# Designing an antibody Fv against a YlxR family protein

The target is a YlxR family protein from Leptolyngbyales.

Target sequence: MKPNLRCCVSCRKIADKEDFWRIVRVYSTRTVQLDHGMGRSAYLCPTAACLQAAQKKNRLARALRVTVPETLYQVLWQRLAEDSASPRTPDPDATFPSSQASPPVQGLG

Starting antibody Fv, each chain numbered sequentially: VH: QVQLQQSGPGLVKPSQTLSLTCGISGDSISDSYLFWNWLRQSPSRGLEWLGRTYYSTRWQNDYAVSMKSRITINPDTSRNQFSLQLNSVTPEDTAVYYCARMSLSDDDDGTMALDVWGRGTLVTVSS VL: QSVLTQPPSASGTPGQRVTISCSGSSSNIGDFDVNWYQQVPGKPPKLLIYYDDERASGVSDRFSGSKSGTSASLAISGLQSEDEADYYCEAPDLELGSMVFGGGTKLTVL

The predicted pose of the binder on its target:
């Protein structure tokens, strides 16, 4: 395997892992978090098309073999909205439990 | 209904540039949920993905690693079409060339696979 | 060169069930979704199955896909003469850095 190559779960782009958001199922807790951690990982282009496709088809949960909370997707959508105003590094503090206790769905559409 | 219309010469001399065009009807080439691909097929090499162009905040390209040094794919938004240019061709580049769409749409139409194909264009590289 | 291995041919009689295998590795099928395409002679490929086992719009439920480990399979039940075609599997491959296709399987309906 070539070092550092990863594949987007949505559009199948193969590129250096730094081109993607990394979503991690942490080995010890089985919780899902963004950017950092040790465990099974999935990679996603930081674009609206790839994020929407992953969300609709539950691609992250399938790749990670764990439930992905709706709040994780909301954080990623917020990142996209904010990138046009102020470029920044990934948020190292984002963590999300991989549980059935997701908040109720809000704002249909 | 989405359709892809291919055009371009069917005969190219060795060392020259292969050029093909794919016109799009039923979709906008600028739709950020759509990816516009080129592939080829030959008896000796089978189906090969060559690369794609798409709009994601800006126009972007992904090329197969084996093709990167010779390939260019360009959108033409005013004509709603995209092109393939393959430089320095040899007889090994003789193939049927296809354009194809990949859709990430969130509705029932999205397959995240090559779901619409052009009819193909045989390109022969020969002196 | 493609690392997805398909049998070059398969055959069956009308009404039978036929399976077509696609063998890969951990750099492709083991970690990534498989798509399947049908190609009738003289026509472009047509998407049959995506995301391992989802049928494309308009595809008969006689077609089904599955995956186990590093191998994928396309099954065609109730075989009909119209199913005579070439069939290709496809997946990303991290070692080649590209989307890759199997060599194809020519299905003959006897």
């Amino acid at each position: 395997m070539k070092p550092n190559l990863r594949c987007c779960v949505s559009c199948r782009k193969i590129a250096d892992k730094e081109d993607f958001w990394r979503i991690v199922r942490v080995y010890s807790t089985r919780t899902v978090q963004l950017d950092h951690g040790m465990g099974r990982s999935a990679y996603l282009c930081p674009t609206a098309a790839c994020l929407q496709a992953a969300q609709k088809k539950n691609r992250l949960a399938r790749a990670l073999r764990v439930t992905v909370p709706e709040t994780l997707y909301q954080v990623l959508w917020q990142r996209l909205a904010e990138d046009s105003a102020s470029p920044r590094t990934p948020d190292p503090d984002a963590t999300f439990p991989s549980s059935q206790a997701s908040p109720p769905v809000q704002g249909l559409g | 209904q989405v359709q892809l219309q291919q055009s371009g010469p069917g005969l190219v001399k060795p060392s020259q540039t292969l050029s093909l065009t794919c016109g799009i009807s039923g979709d906008s080439i600028s739709d950020s949920y759509l990816f516009w691909n080129w592939l080829r097929q030959s008896p000796s090499r089978g189906l090969e993905w060559l690369g794609r162009t798409y709009y994601s905040t800006r126009w972007q390209n992904d090329y197969a690693v084996s093709m990167k040094s010779r390939i260019t794919i360009n959108p033409d938004t005013s004509r709603n079409q995209f092109s393939l240019q393959l430089n320095s061709v040899t007889p090994e580049d003789t193939a049927v060339y296809y354009c194809a769409r990949m859709s990430l749409s969130d509705d029932d139409d999205g397959t995240m696979a090559l779901d619409v194909w052009g009819r193909g264009t045989l390109v022969t590289v020969s002196s | 060169q493609s690392v997805l291995t398909q049998p070059p041919s398969a055959s069956g009689t009308p009404g039978q069930r036929v399976t077509i295998s696609c063998s890969g590795s951990s750099s492709n099928i083991g970690d990534f979704d498989v798509n399947w395409y049908q190609q009738v002679p003289g026509k472009p490929p047509k998407l049959l199955i995506y995301y391992d086992d989802e049928r494309a719009s308009g595809v008969s439920d006689r077609f089904s896909g599955s995956k186990s480990g590093t191998s994928a399979s396309l099954a065609i039940s109730g075989l009909q003469s119209e199913d005579e075609a070439d069939y290709y599997c496809e997946a990303p491959d991290l070692e080649l850095g590209s989307m890759v296709f199997g060599g194809g399987t020519k299905l003959t309906v006897l």

The structures here are computed models, and whether a change strengthens, weakens or preserves binding is likewise a computational judgment, not a measurement.

## Trial 1: heavy F35Y / light G97A

The first trial joins two changes: heavy F35Y in CDR-H1 and light G97A in CDR-L3. Predicted affinity is higher than for the starting design, so the pair is carried forward and becomes the reference.

Heavy F35 packs against target C11, and heavy Y35 does the same, keeping an aromatic ring there while adding a hydroxyl. Light G97 only grazes target I14; light A97, one methyl larger, grazes both L5 and I14. Elsewhere, heavy D62 loses its salt bridge with target K13, though it still packs there, and light L94 no longer packs on target C7.

The listed contacts don't explain the gain: the new ones are faint, and two old ones disappear. Since the changes arrive together, neither can be credited alone.

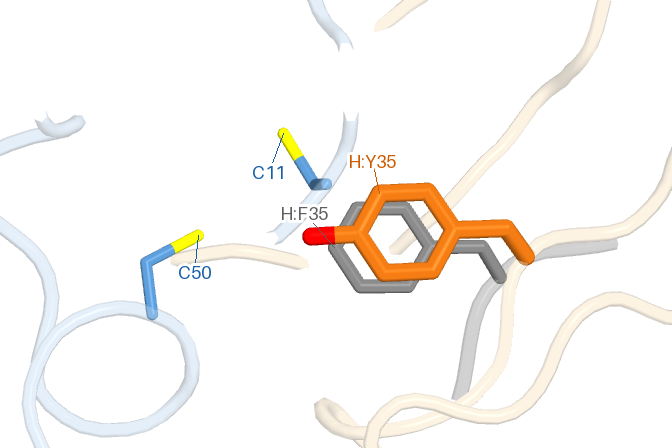
Heavy F35Y beside target C11 and C50, with the old side chain in gray, the new one in orange and the target's residues in blue. The close-ups each come from a single predicted structure, whose polar contacts are dashed; the discussion ignores those that don't recur across predictions.

## Trial 2: heavy Y54G

This trial makes one change in CDR-H2, replacing a large aromatic residue with glycine: heavy Y54G. The variant ranks worse in silico than the reference, which stays in place with Y54.

In the reference, heavy Y54 lies at the edge of the interface, lightly touching target K13. Heavy G54 has no side chain to offer and keeps no steady contact with the target. Heavy D106 gains packing on target K56, but this doesn't rescue the computed result.

The likely reason is lost bulk: a tyrosine can partly cover the long lysine side chain, and glycine can't. Even a light contact at the rim may be worth keeping.

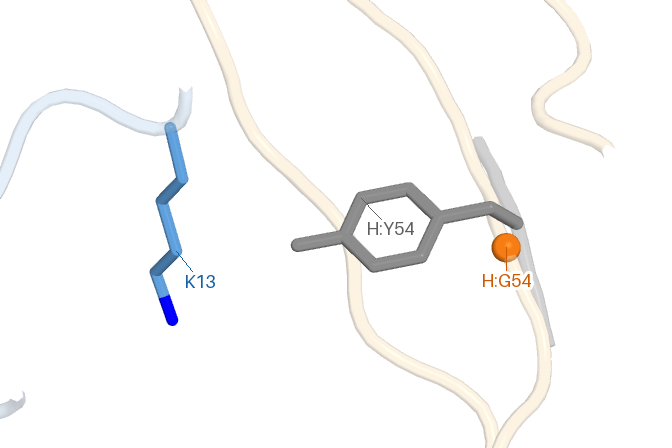
Heavy Y54G, shown with target K13.

## Trial 3: heavy Y33A / heavy G110Q

Two heavy-chain changes are tried together: Y33A in CDR-H1, which shortens a side chain, and G110Q in CDR-H3, which adds one. Computed binding goes up against the reference, and both changes are kept in the new reference.

Heavy Y33 packs on target A49 and Q52 and hydrogen-bonds to Q52. Heavy A33 has no steady target contact, so all of that is given up. Heavy G110 barely reaches target K57, whereas heavy Q110 packs on A53, K56 and K57, and its backbone hydrogen-bonds to R59.

The surroundings shift too. Heavy Q60 gains a hydrogen bond to target K13, and the backbone of heavy D109 gains one to K57. In exchange, heavy D106 lets go of target Q52, losing both packing and a hydrogen bond, and heavy D62 stops packing on K13.

A plausible inference is that the long, polar glutamine more than repays the lost tyrosine contacts by covering a stretch of the target rich in lysine. The trial doesn't separate the two changes, so it can't show whether Y33A helps, hurts or is merely tolerated.

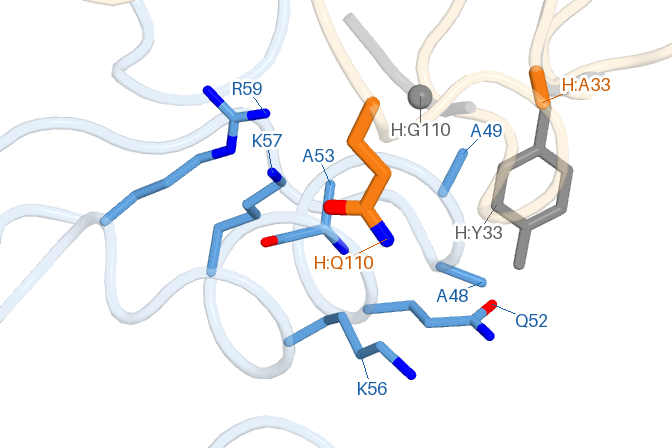
Heavy Y33A and G110Q, with target A48, A49, Q52, A53, K56, K57 and R59.

## Trial 4: light P92D

Here a single residue in CDR-L3 changes from a compact, rigid, nonpolar one to an acidic one: light P92D. The variant ranks far lower than the reference, which is unchanged and keeps P92.

In the reference, light P92 packs against target C7 and R12. With light D92, the model no longer settles on a trustworthy placement of the two proteins, so there are no new contacts to interpret.

On charge alone, an aspartate near an arginine might look attractive. But light E90 already forms a salt bridge with R12 in the starting interface, and P92 also rests on C7. The inference is that this spot depends on proline's compact, nonpolar shape more than on another negative charge.

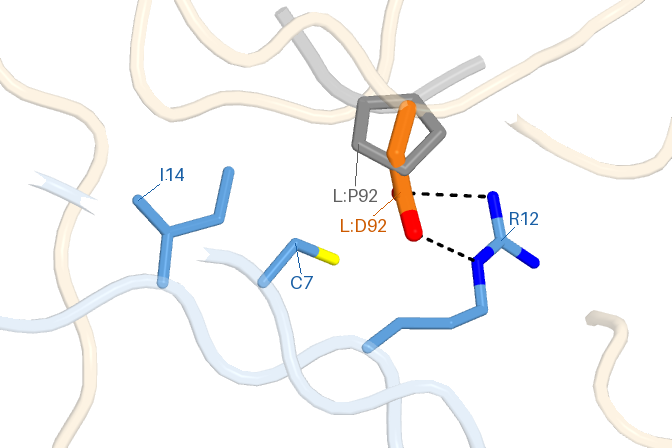
Light P92D, with target C7, R12 and I14.

## Trial 5: heavy Q110V / light P92F

This trial pairs a CDR-H3 change, heavy Q110V, with a CDR-L3 change, light P92F. The double variant underperforms the reference by a wide margin in silico, so Q110 and P92 both remain.

Heavy Q110 packs on target A53, K56 and K57 in the reference, with a backbone hydrogen bond to R59. Light P92 packs on C7 and R12. For the variant, the predicted complex is too uncertain to say what V110 or F92 would touch.

Phenylalanine is nonpolar, as proline is, but much larger. It may be too bulky for this site, which would fit a need for proline's compact shape. Valine also gives up glutamine's length and polarity, so the blame can't be divided between the two changes.

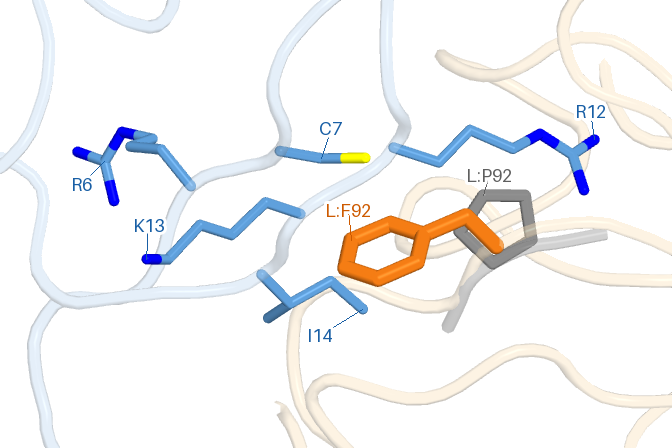
Light P92F laid onto the earlier design's pose, with target R6, C7, R12, K13 and I14.

## Trial 6: heavy M112S

One CDR-H3 residue changes here, from long and nonpolar to small and polar: heavy M112S. Predicted affinity is higher, and S112 joins the reference.

Heavy M112 packs on target C11. Heavy S112 gives up that contact for a polar set: its side chain hydrogen-bonds to the backbone of target S10, its backbone hydrogen-bonds to R12, and it also packs on R12 and hydrogen-bonds to R59.

Neighboring contacts mostly grow. Heavy D62 again packs on target K13, heavy M102 packs on C11, and the backbone of heavy D106 hydrogen-bonds to K56. The one listed loss is heavy Q60's hydrogen bond to K13.

Because this change stands alone, the predicted gain belongs to it. The probable reason is polarity: serine can hydrogen-bond where methionine's side chain offers only greasy contact, and heavy M102 still covers C11.

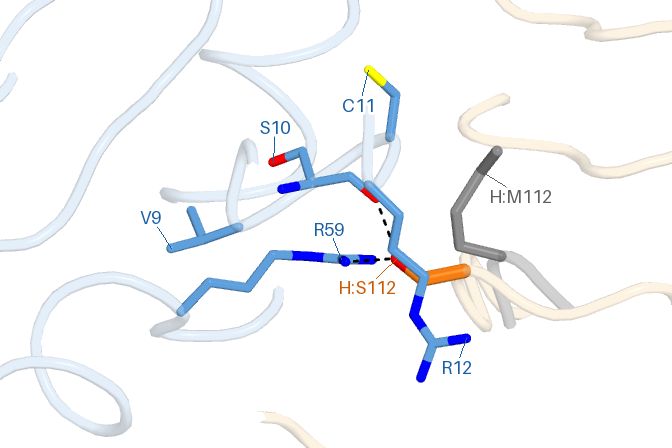
Heavy M112S, with target V9, S10, C11, R12 and R59.

## Trial 7: heavy S32T

The change is a small one in CDR-H1, adding a methyl group while keeping the hydroxyl: heavy S32T. Computed binding is essentially level with the reference, which keeps S32.

Both heavy S32 and heavy T32 do no more than brush target A49, and no other contact changes are listed. A similar side chain at a spot with so little contact would be expected to matter little.

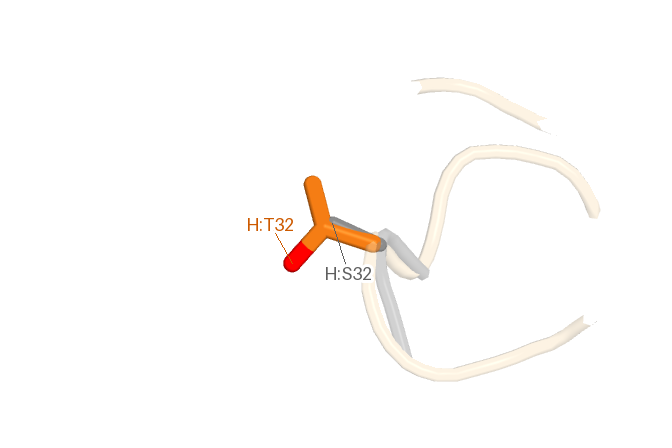
Heavy S32T, with no target residue close enough to be drawn.

## Trial 8: heavy Y35G / light F32K

This trial alters an aromatic residue on each chain: heavy Y35G in CDR-H1 and light F32K in CDR-L1. The pair ranks far worse than the reference, so Y35 and F32 stay.

In the reference, heavy Y35 packs on target C11 and light F32 packs on target C7. The variant yields no dependable predicted complex, so its contacts can't be read.

Glycine removes the side chain over C11, while lysine puts a positive charge beside C7, close in sequence to target R6. Losing nonpolar cover at both cysteines is a reasonable explanation for the pair, but the trial can't say which change does more harm.

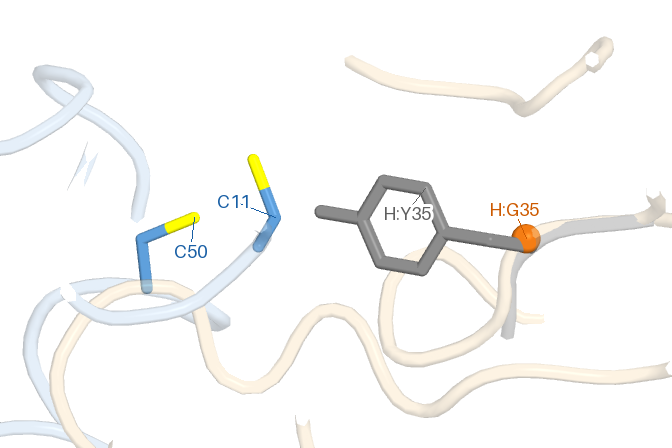
Heavy Y35G laid onto the earlier design's pose, with target C11 and C50.

## Trial 9: light M99L

A single CDR-L3 change swaps one nonpolar side chain for another: light M99L. It neither gains nor loses appreciably in predicted affinity, and the reference retains M99.

Light M99 only skims target R12, while light L99 packs on it. Heavy Q110 also gains packing on target K56. Against that, heavy D106 loses its packing on K56, and light L94 loses its packing on I14.

The gains and losses may simply offset each other. One firmer contact doesn't guarantee a better overall prediction.

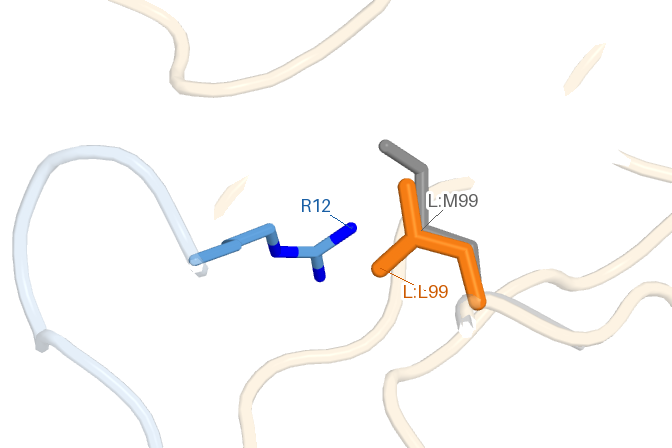
Light M99L, with the old binder laid onto the new pose and target R12 shown.

## Trial 10: light F32L

Position 32 in CDR-L1 is changed again, this time alone and to a nonpolar residue: light F32L. The variant ranks about level with the reference, and F32 is retained.

Both light F32 and light L32 pack on target C7. Light Y50 gains a hydrogen bond to target K57, while light L94 loses packing on L5.

The inference is that C7 needs a nonpolar partner here but not necessarily an aromatic one. That also fits the poor showing of the pair containing F32K, although that pair changed heavy Y35 as well.

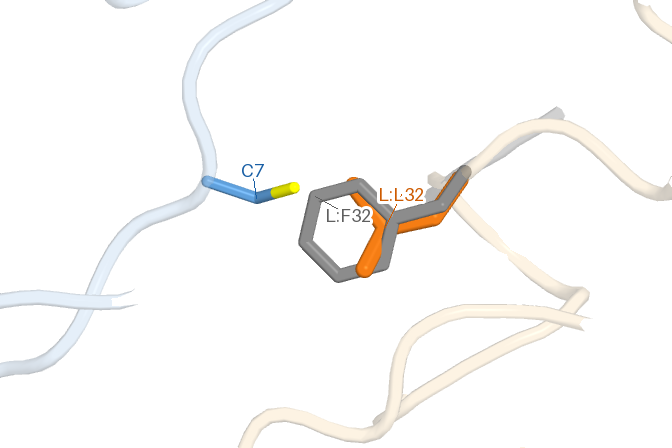
Light F32L, with the old binder laid onto the new pose and target C7 shown.

## Trial 11: heavy M102L / light M99L

Two methionines become leucines: heavy M102L in CDR-H3 and light M99L in CDR-L3. Overall, computed binding holds steady, and the reference keeps both methionines.

Heavy M102 packs on target C11, whereas heavy L102 barely meets it. Light position 99 only grazes R12 before and after. Heavy Q110 gains packing on target K56 but loses a hydrogen bond to Q52, and heavy D106 loses both its packing on K56 and its backbone hydrogen bond there.

More contact is lost than gained, yet the outcome doesn't move, and the contacts don't explain why. Since M99L alone is also neutral, M102L probably has little effect of its own, perhaps because leucine is still nonpolar.

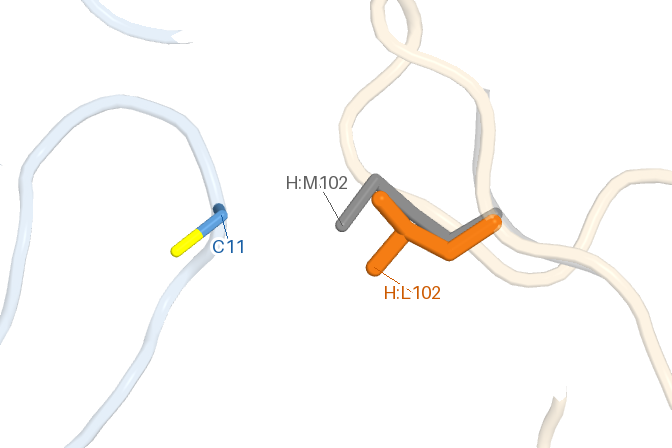
Heavy M102L, with target C11.

## Trial 12: heavy D107K / heavy L114F

Two CDR-H3 changes are made: heavy D107K reverses a charge, and heavy L114F enlarges a nonpolar side chain. Predicted affinity stays about where it was, and neither change is adopted.

Neither position has a steady target contact before or after, and nothing else in the interface is listed as changing. Distance from the target is the simplest explanation, even for a charge reversal.

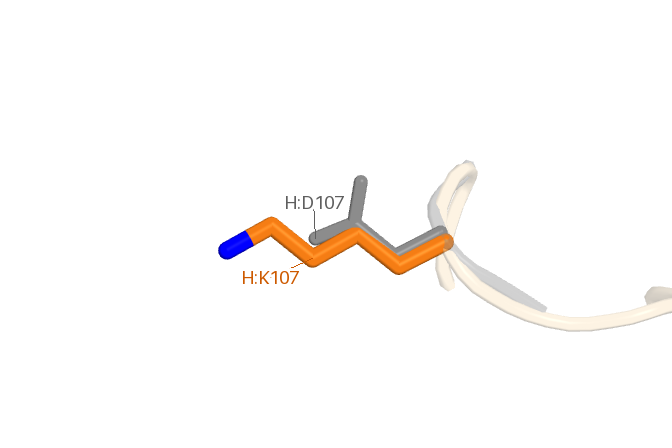
Heavy D107K, with the old binder laid onto the new pose and no target residue close enough to be drawn.

## Trial 13: heavy D107K / light A56P

Heavy D107K returns, now paired with light A56P in CDR-L2. The result is again on a par with the reference, which keeps D107 and A56.

Neither site steadily contacts the target in either form. Even so, light Y50 gains a hydrogen bond to target K57, heavy D106 loses its packing and backbone hydrogen bond at K56, and heavy Q110 loses its hydrogen bond to Q52.

The contacts don't account for the level outcome. Similar shifts accompany other neutral changes, so small rearrangements around K56 and Q52 deserve cautious reading.

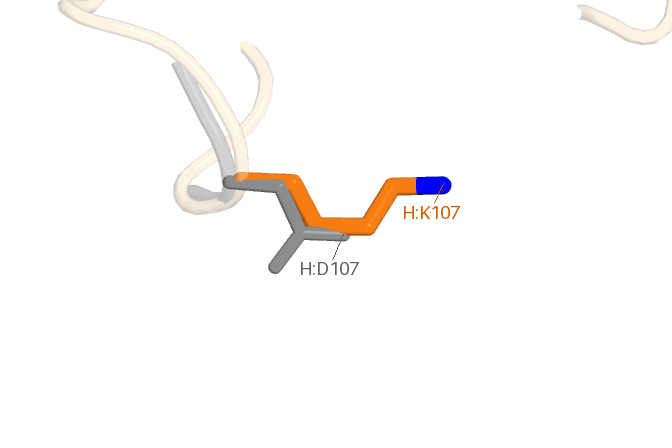
Heavy D107K, with no target residue close enough to be drawn.

## Trial 14: light E95S

The change replaces an acidic CDR-L3 residue with a small polar one: light E95S. It leaves the computed ranking about the same, so the reference keeps E95.

Light E95 forms a salt bridge with target K2. Light S95 has no steady target contact, so the charge pair is lost outright. K2 lies almost at the start of the target chain, where a loose end could make such a bond worth little; that is an inference, not something the contacts show.

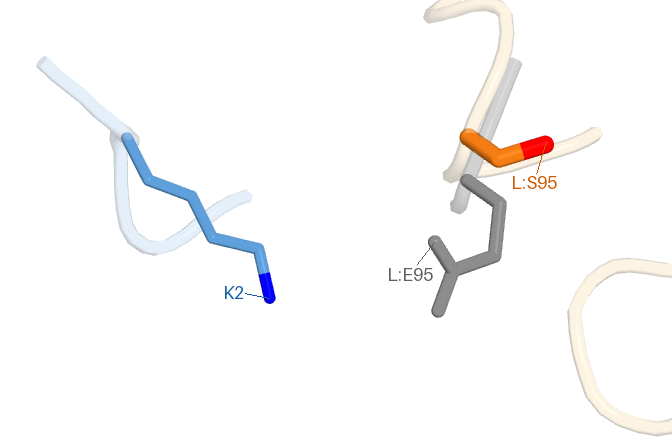
Light E95S, with target K2.

## The final design

The overall best is the reference set in trial 6. It carries heavy Y33A, F35Y, G110Q and M112S, with light G97A, and its predicted affinity is far higher than the starting design's.

Final design: VH: QVQLQQSGPGLVKPSQTLSLTCGISGDSISDSALYWNWLRQSPSRGLEWLGRTYYSTRWQNDYAVSMKSRITINPDTSRNQFSLQLNSVTPEDTAVYYCARMSLSDDDDQTSALDVWGRGTLVTVSS VL: QSVLTQPPSASGTPGQRVTISCSGSSSNIGDFDVNWYQQVPGKPPKLLIYYDDERASGVSDRFSGSKSGTSASLAISGLQSEDEADYYCEAPDLELASMVFGGGTKLTVL

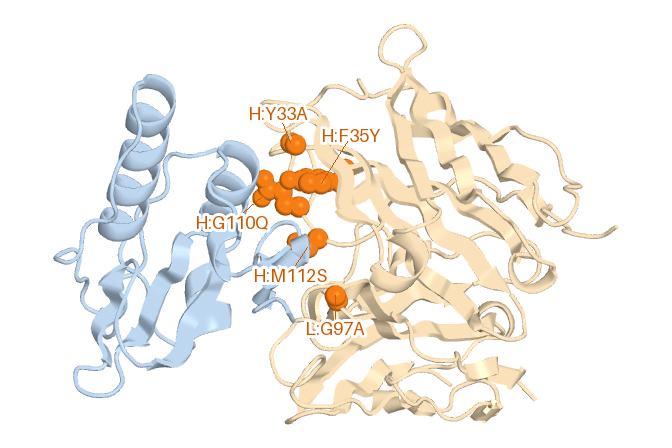
The whole final complex, with the target in pale blue, the binder in pale orange and the side chains that differ from the start as orange spheres.

## What this target wants from a binder

The predictions favor nonpolar cover over the target's cysteines. Heavy position 35 keeps an aromatic ring on C11; glycine there fares badly, though only alongside light F32K. Light position 32 should stay nonpolar against C7, where phenylalanine and leucine perform alike. Light P92, on C7 and R12, is best left alone: aspartate by itself is strongly unfavorable, and phenylalanine fails in company with heavy Q110V.

Around the basic residues, polar CDR-H3 side chains look useful. Serine at heavy 112, meeting S10, R12 and R59, has the clearest support because it was tested alone. Glutamine at heavy 110, reaching Q52, A53 and K57, is promising but was never isolated from its partner changes. At the rim, heavy Y54 near K13 is better kept than cut to glycine.

Acidic residues also face this basic surface: light E90 pairs with R12, light D33 and D52 with R62, and heavy D106 with K56. They suit its charge, but none was varied, so their importance is untested. The salt bridge from light E95 to K2 appears dispensable.

Changes at heavy 32 and 107, or light 99, promise little by these predictions. What to avoid is stripping away nonpolar cover at C7 and C11, or assuming that every added charge or contact will improve binding.